# Substitutions in an antibody against profilin

The antibody covers the surface of profilin where its N-terminal and C-terminal helices lie together, along with both chain ends, a strand tryptophan and nearby loops.

Profilin: MSWQGYVDEQLVGTGNITAAVIIGAADGSTWATSKNWTLKGGEGAGIVALYKNPADSFAKGITAGGVKYMAIKADDRSIYGKKGATGIVVVKTTQCIIIGYYDETKQPGNAAVVCEKLGDYLIENGY

Starting Fv: VH: EVQLVESGGGLVQPKGSLKLSCAASGFTFSNSIMNWVRQAPGKGLEWVARINLKSNSYVTYYADSVKDRFTISRDDSQSMLYLQMNNLKTEDTAMYYCVRMFFDYWGQGTSVTVSS VL: DIQMTQSPASLSASVGETVTITCRASGNIKYNLAWFQQKQGKSPQLLVYNYKYLADGVPSRFSGSGSGTQYSLKINSLQPEDFGSYYCQHSNNNSGTFGGGTKLEIK

Predicted complex (target, then binder):
């Protein structure tokens, strides 16, 4: 399974995630992204920087795809953000960060489960 | 298309050394954890070694059967994986495969025969 | 380390039959189990990853299942091209243990 395969099949293809991207945890560079949604320049690095002090997310928000989300959860592994009925799930592994965007048609809890499960699988295998 | 091409196999005497190479193309090599897997003639598959990414200090792991004799390494700028094999034994005779994590692409293998 | 016990070691079946190959782990592997097919003279090919997901291009007659320590590969409506050897594997961050293999022969 390529990195694009994880984005397309294990995230978006579950029906619980509208769009997704995986970035490198060291530099925020994009490893794979879904077709109709991309991080804007600097947003990957910005998300990586949030993990230096995850609680800063509550003050700064999380910016992805040109949209600023209000943090509702932030720790060393997971940062969840909301804007109205939409939101993002950000899950950090050792080597990469999973970012799942969900629109108003999705259940936020289901989106979180999908991203967290992939995170567990990647961590277990050394990513 | 993803390709992994192994080379460097051959006939070597016991206690000798060989260095295997694997040339990778068609994917971002520096973002992939890499493995060597071997298969002795008529036998099953045996995982040999793994090397992680630069961001995890290229940490390595080895099967007990090869620990302290084999060294896995990588050159991300050239998209190359290596296996240095020292103090070879007859039980190291096998086809050696270059494999990326999660084992979705395997090379064609390179044959190593350790015989007097 | 986790040990993988695969059964049966060999199996003969006719085209059109359904077969099941089983892999037992010495400890809970939390669905981190893959299945591989190796045709004679060829490199192994991934069939199933993360216990139940089919790799690209794998026919839907293949399926994986299981939990905890016991996992299975099922091949429905066996075809002539399905003969060869099958391996289960548990991989984690520091190892990648294969089962002993199952040789599937088509009558």
């Amino acid at each position: 399974m390529s990195w694009q395969g994880y984005v397309d099949e294990q995230l978006v293809g579950t029906g619980n995630i509208t769009a997704a991207v995986i970035i490198g945890a060291a530099d925020g560079s994009t490893w794979a992204t879904s077709k109709n949604w991309t991080l804007k320049g600097g947003e990957g690095a910005g998300i990586v920087a949030l993990y230096k002090n995850p609680a800063d997310s509550f003050a700064k928000g999380i910016t992805a795809g040109g949209v600023k989300y209000m943090a509702i959860k932030a720790d060393d592994r997971s940062i969840y953000g909301k804007k109205g009925a939409t939101g993002i799930v950000v899950v950090k592994t050792t080597q990469c960060i999973i970012i799942g965007y969900y629109d108003e048609t999705k259940q936020p809890g289901n989106a979180a489960v999908v991203c967290e499960k992939l995170g567990d699988y990647l961590i277990e295998n050394g990513y | 298309e993803v390709q992994l091409v192994e080379s460097g196999g051959g006939l070597v005497q016991p206690k000798g050394s060989l260095k295997l190479s694997c040339a990778a193309s068609g994917f971002t090599f520096s973002n992939s954890i890499m493995n060597w897997v071997r298969q002795a003639p008529g036998k099953g598959l045996e995982w040999v070694a793994r090397i992680n990414l630069k961001s995890n200090s290229y940490v390595t792991y080895y099967a007990d059967s090869v620990k302290d004799r084999f060294t896995i390494s990588r050159d991300d700028s050239q998209s190359m994986l290596y296996l240095q094999m020292n103090n070879l034994k007859t039980e190291d005779t096998a086809m050696y495969y270059c494999v990326r994590m999660f084992f979705d692409y395997w090379g064609q293998g390179t044959s190593v025969t350790v015989s007097s | 380390d986790i040990q993988m016990t695969q059964s049966p070691a060999s199996l003969s079946a006719s085209v059109g039959e359904t077969v099941t190959i089983t892999c037992r782990a010495s400890g809970n592997i939390k669905y981190n189990l893959a299945w591989f097919q190796q045709k004679q003279g060829k490199s192994p090919q991934l069939l199933v990853y993360n216990y139940k997901y089919l790799a690209d291009g794998v026919p839907s007659r293949f399926s994986g299942s299981g939990s905890g320590t016991q996992y299975s590969l099922k091949i429905n409506s066996l075809q002539p091209e399905d003969f060869g050897s099958y391996y289960c594997q548990h991989s984690n961050n520091n190892s990648g243990t294969f089962g002993g293999g199952t040789k599937l022969e088509i009558k």

All structures and outcomes here are model predictions, so experiments might show different binding effects. Antibody residues are marked VH or VL, and unmarked residues are profilin's. Numbering is sequential along each chain. Each mutant is built from, and compared with, the best design so far, and its substitutions are kept only where stated.

## VH Asp104 to Asn, VL Asn50 to Asp

Q: VH Asp104 in CDR-H3 touches Met1 and hydrogen-bonds to its backbone, while VL Asn50 in CDR-L2 rests on Tyr121. What if acid and amide trade places?

A: The mutant ranks far lower. Those contacts persist, and VL Ser91 adds a hydrogen bond to Asn125. Moving the negative charge may be the cost, but neither substitution is tested alone.

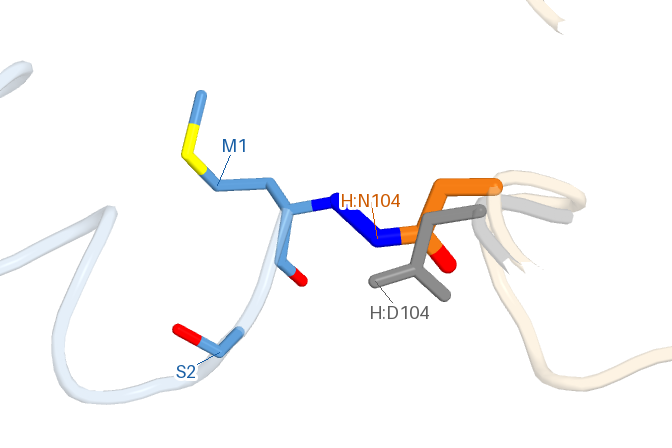
VH Asp104 (gray) to Asn (orange), with profilin's Met1 and Ser2 in blue. Here and below, any dashes link polar atoms that lie close in one sampled model; a bond that most other predictions lack is treated as absent in the text.

## VH Leu53 to Asn

Q: VH Leu53 in CDR-H2 lies against Trp31 and Gln95. How does polar Asn fare?

A: It ranks lower. Asn hydrogen-bonds to Gln95 but leaves Trp31, and VH Asn52 and VH Ser55 lose their hydrogen bonds. The tryptophan probably prefers a nonpolar neighbor.

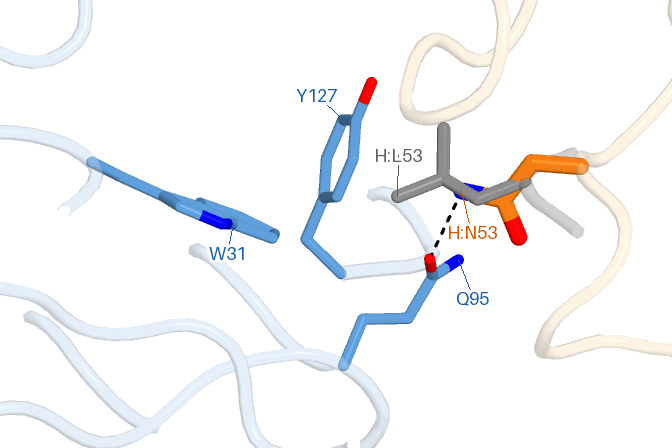
VH Leu53 to Asn, with Trp31, Gln95 and Tyr127.

## VH Ile33 to Val, VL Tyr53 to Arg

Q: VH Ile33 in CDR-H1 covers Gly126 and Tyr127, with a backbone hydrogen bond to the latter. VL Tyr53 in CDR-L2 meets Gln10. What do Val and Arg do?

A: The pair ranks far lower. No reliable binding arrangement is predicted, so contacts cannot explain the drop.

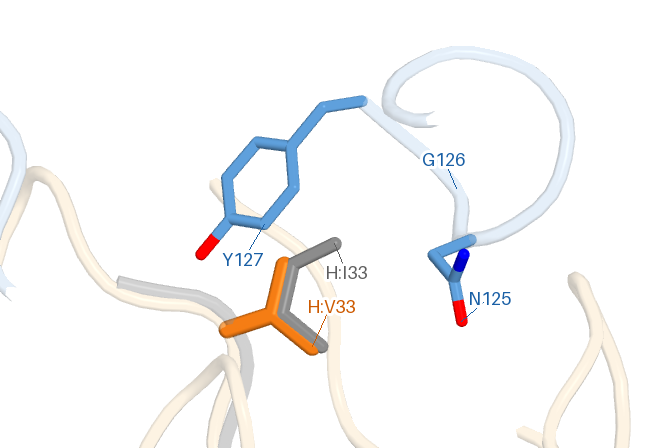
VH Ile33 to Val, laid onto the earlier pose beside Asn125, Gly126 and Tyr127.

## VL Asn92 to Ser

Q: VL Asn92 in CDR-L3 grazes Glu124 and Asn125. Does Ser change anything?

A: The ranking is about the same. Ser makes equally faint contact, suggesting that this side chain contributes little.

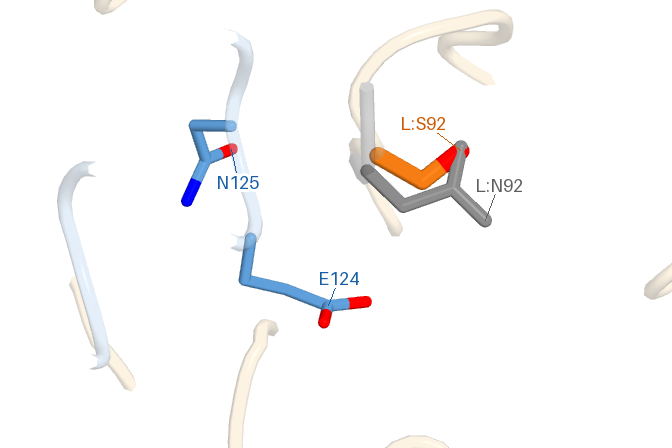
VL Asn92 to Ser, beside Glu124 and Asn125.

## VL Asp56 to Lys

Q: VL Asp56 in CDR-L2 sits near Glu9. What follows when Lys reverses its charge?

A: The mutant ranks higher, and VL Lys56 is kept. Lys forms no lasting contact, so the likely benefit is relief from repulsion between the acids.

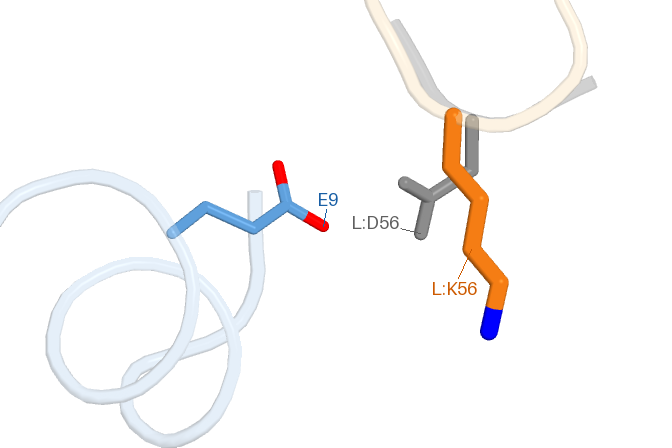
VL Asp56 to Lys, near Glu9.

## VH Ser55 to Asp

Q: VH Ser55 in CDR-H2 hydrogen-bonds to Gln95. How does Asp compare?

A: It ranks lower. Asp finds no steady partner and the antibody shifts, losing the VH Asn31 hydrogen bond to Trp31 and the VL Tyr53 contact with Gln10. A carboxylate, costly to strip of water, may suit this spot poorly.

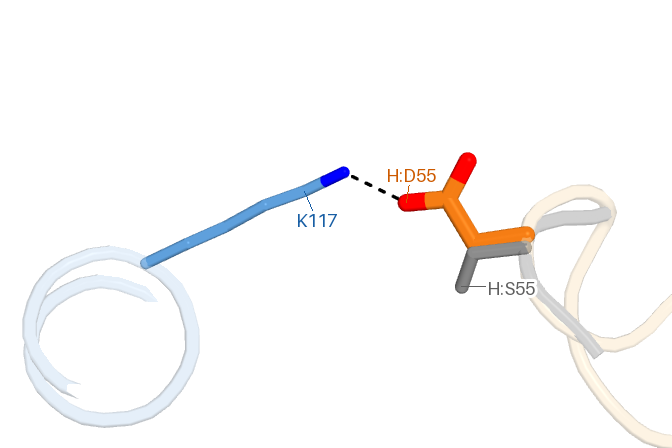
VH Ser55 to Asp, with Lys117 and the old binder laid onto the new pose.

## VH Arg100 to Val

Q: VH Arg100 in CDR-H3 brushes Met1 and Ser2. What happens with compact Val?

A: The design ranks lower. Val makes no stable contact, and VL Tyr53 leaves Gln10. Direct contacts explain little, though Arg may help shape the loop.

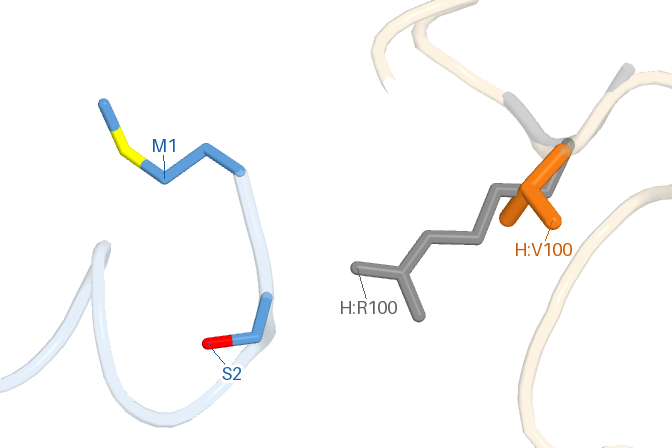
VH Arg100 to Val, near Met1 and Ser2.

## VH Phe102 to Leu, VL Asn93 to Arg

Q: VH Phe102 in CDR-H3 nestles among Tyr6, Tyr121, Leu122, Asn125 and Tyr127. VL Asn93 in CDR-L3 hydrogen-bonds to Glu124, backbone to backbone. How do Leu and Arg fare?

A: Together they rank higher, and both are kept. Leu retains Tyr121, Asn125 and Tyr127, and Arg preserves the backbone bond. VH Met101 moves from Asn125 and Tyr127 to Ser2 and Trp3, while VH Asn31 switches its hydrogen bond from Trp31 to Trp3. This rearrangement may explain the gain, which cannot be assigned to either substitution.

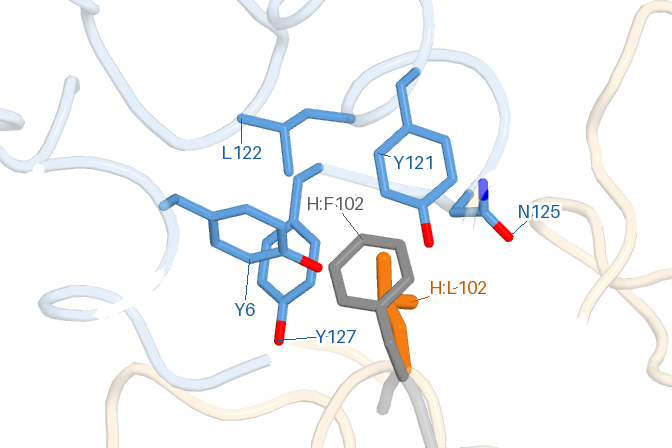
VH Phe102 to Leu, among Tyr6, Tyr121, Leu122, Asn125 and Tyr127.

## VL Asn32 to Asp, VL Tyr53 to Val

Q: VL Asn32 in CDR-L1 skims Tyr121, Glu124 and Asn125, and VL Tyr53 leans on Gln10. What comes of Asp and Val?

A: This mutant ranks far lower. The antibody docks differently, with Asp near Ser2, Trp3 and Gln4, and Val on Trp31. Repulsion from Glu124 or loss of the aromatic ring could disfavor the earlier arrangement.

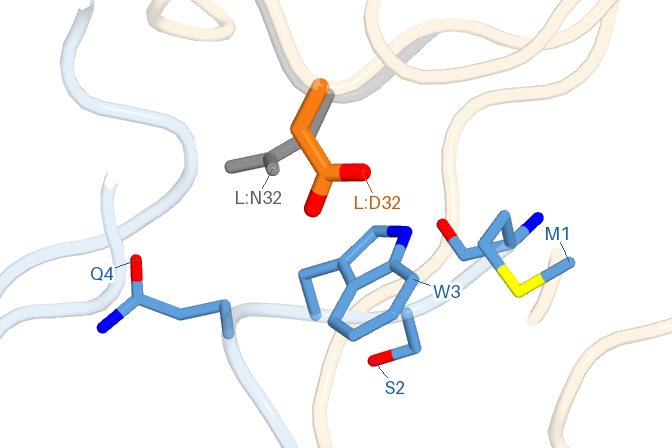
VL Asn32 to Asp, with Met1 through Gln4 and the old binder laid onto the new pose.

## VH Ser55 to Asn

Q: What if VH Ser55, the hydrogen-bond partner of Gln95, becomes Asn?

A: The rank is essentially unchanged. Asn settles against Ala26, while VH Asn52 takes over bonding to Gln95. This suggests that Asp's charge mattered more than the loss of serine.

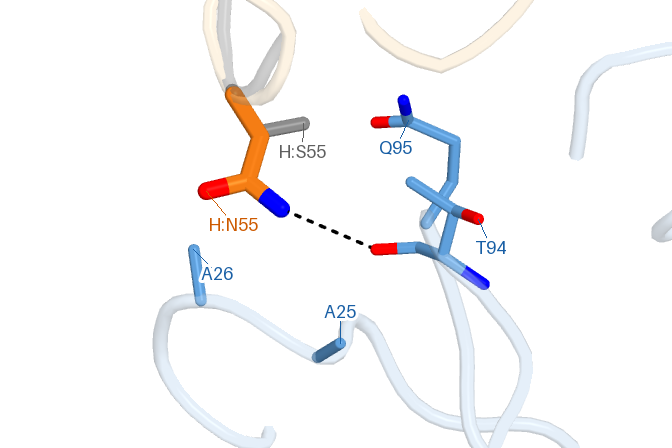
VH Ser55 to Asn, with Ala25, Ala26, Thr94 and Gln95.

## VL Ser91 to Asn

Q: VL Ser91 in CDR-L3 now hydrogen-bonds to Asn125. How does the larger Asn do?

A: It ranks about level. The bond survives, and VH Asn52 gains one to Gln95. Either small polar residue seems to serve.

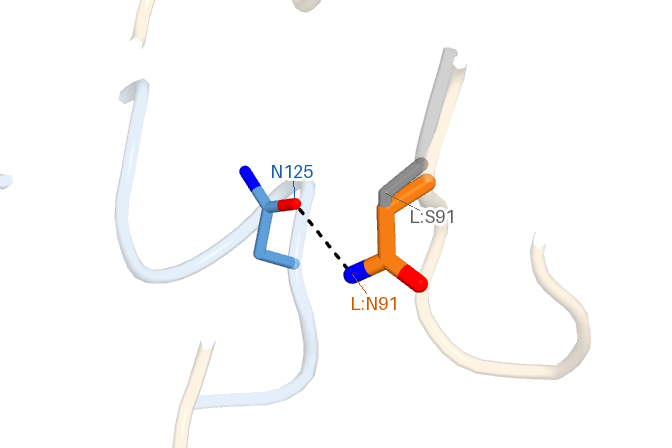
VL Ser91 to Asn, beside Asn125.

## VH Leu102 to Ile

Q: VH Leu102 contacts Tyr121, Asn125 and Tyr127. Does its isomer Ile behave differently?

A: Ile ranks higher and is kept. It touches the same residues, and VH Asn52 bonds to Gln95. That bond also appears in mutants with no gain, so a better fit from branching nearer the backbone is a likelier reason.

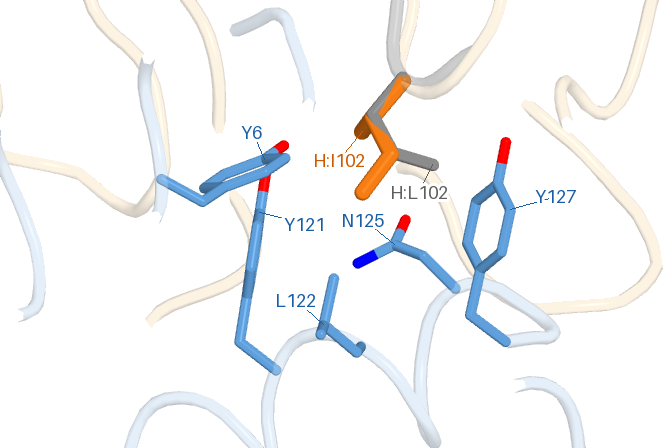
VH Leu102 to Ile, among Tyr6, Tyr121, Leu122, Asn125 and Tyr127.

## VH Arg100 to Glu, VL Tyr49 to Arg

Q: VH Arg100 just reaches Ser2. Framework residue VL Tyr49 lies against Met1 and Gln10, hydrogen-bonding to the latter. What do Glu and Arg bring?

A: The pair ranks lower. Glu hydrogen-bonds to Tyr127 and Arg to Tyr6, and VH Ile102 reaches Trp3 and Tyr6. However, VH Met101 and VH Asp104 lose their N-terminal packing, which may outweigh those additions.

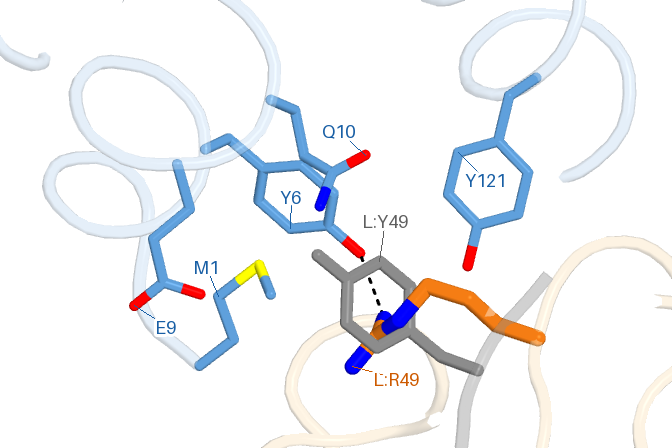
VL Tyr49 to Arg, with Met1, Tyr6, Glu9, Gln10 and Tyr121.

## VH Asp104 to Ser, VL Tyr53 to Lys

Q: VH Asp104 touches Met1 and now bonds to Ser2's backbone, while VL Tyr53 meets Gln10. What if they become Ser and Lys?

A: The result ranks far lower. Neither replacement holds a contact, and the antibody slips, losing hydrogen bonds to Trp3 and Gly126. Either original residue, or both, may anchor it.

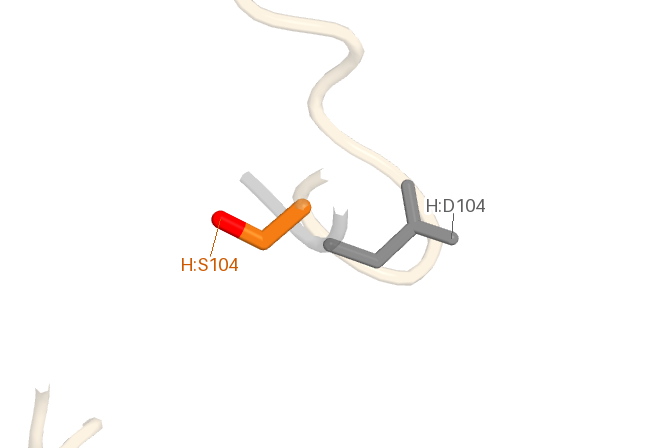
VH Asp104 to Ser, with the old binder laid onto the new pose.

## VL Tyr49 to Phe

Q: VL Tyr49 contacts Met1 and hydrogen-bonds to Gln10. How does Phe, lacking the hydroxyl, compare?

A: It ranks far lower. The antibody adopts another orientation, with Phe against Trp3, Trp31 and Tyr127. The hydroxyl's bond to Gln10 probably helps set the docking geometry.

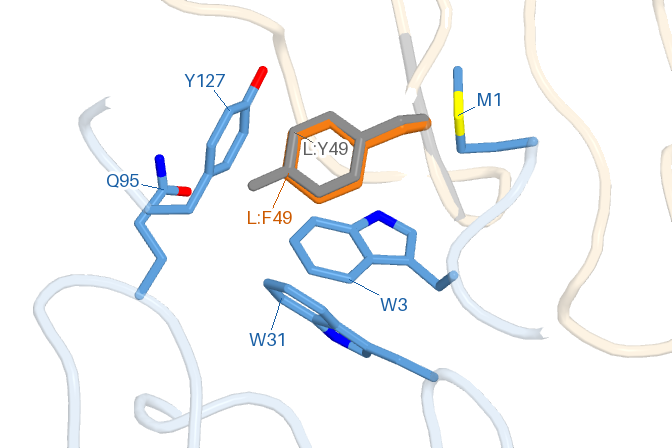
VL Tyr49 to Phe, with Trp3, Trp31, Tyr127 and the old binder laid onto the new pose.

## VH Met101 to His, VL Leu54 to Val

Q: VH Met101 in CDR-H3 rests on Ser2 and Trp3, and VL Leu54 in CDR-L2 grazes Met1 and Glu9. What changes with His and Val?

A: The rank hardly moves. His touches Trp3 and hydrogen-bonds to Tyr6, Tyr127 and Met1's backbone, while Val has no lasting contact. The new bonds may only repay the cost of burying polar groups, or the substitutions may offset each other.

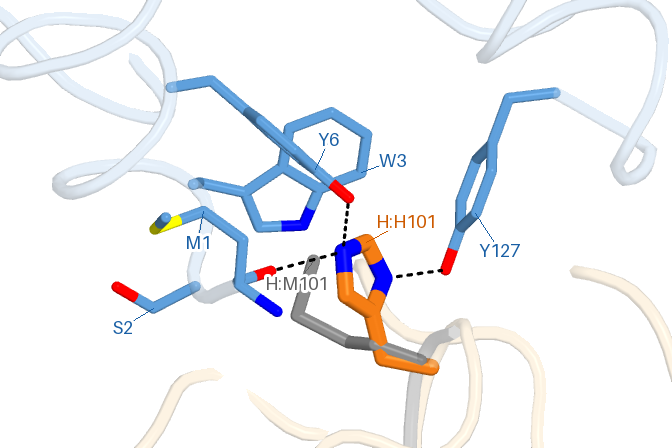
VH Met101 to His, with Met1, Ser2, Trp3, Tyr6 and Tyr127.

## VH Asp104 to Tyr

Q: VH Asp104 engages Met1 and Ser2's backbone. How does aromatic Tyr fare?

A: It ranks lower. Tyr only brushes Tyr121, and VH Met101 leaves Ser2 and Trp3, although its loop neighbors gain contacts with Met1 and Tyr6. A small acid probably suits profilin's N-terminus better.

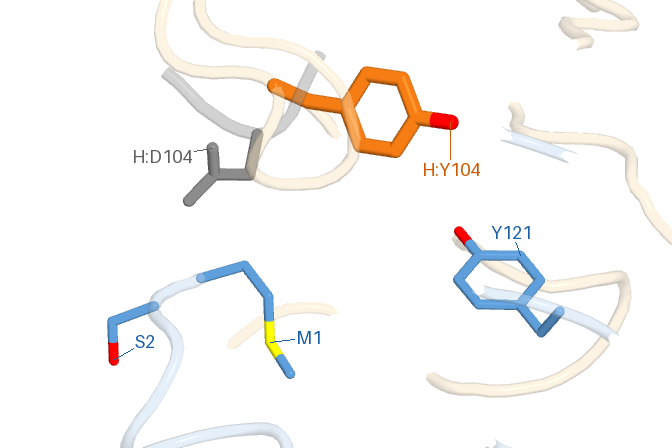
VH Asp104 to Tyr, with Met1, Ser2 and Tyr121.

## What profilin wants from a binder

The best design carries VH Phe102 to Ile, VL Asp56 to Lys and VL Asn93 to Arg, and ranks far higher than the start.

Final Fv: VH: EVQLVESGGGLVQPKGSLKLSCAASGFTFSNSIMNWVRQAPGKGLEWVARINLKSNSYVTYYADSVKDRFTISRDDSQSMLYLQMNNLKTEDTAMYYCVRMIFDYWGQGTSVTVSS VL: DIQMTQSPASLSASVGETVTITCRASGNIKYNLAWFQQKQGKSPQLLVYNYKYLAKGVPSRFSGSGSGTQYSLKINSLQPEDFGSYYCQHSNRNSGTFGGGTKLEIK

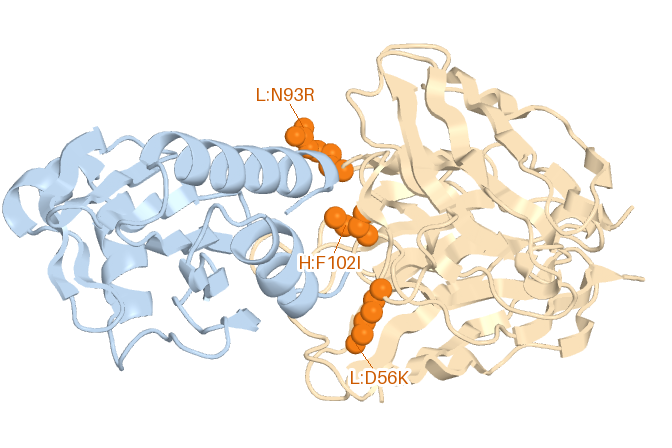
The final complex, with profilin pale blue, the antibody pale orange and changed side chains as orange spheres.

The predictions favor a binder that holds both ends of profilin's chain. At the C-terminal end, they favor aliphatic packing, with VH Ile102 against Tyr121, Asn125 and Tyr127, and VH Ile33 over Gly126 and Tyr127. A small polar residue at VL 91 bonds to Asn125, and nonpolar VH Leu53 covers nearby Trp31.

At the N-terminal end, they favor VL Tyr49 with its hydroxyl for Gln10, and a small acid at VH 104 for Met1 and Ser2, while VH Asn31 and VH Met101 engage Trp3. VH Arg100 is worth retaining despite its faint contact. So, probably, is VL Tyr53, though it is only ever changed in pairs.

The predictions argue against acids at VL 56 and VH 55, and against trading established packing for extra hydrogen bonds.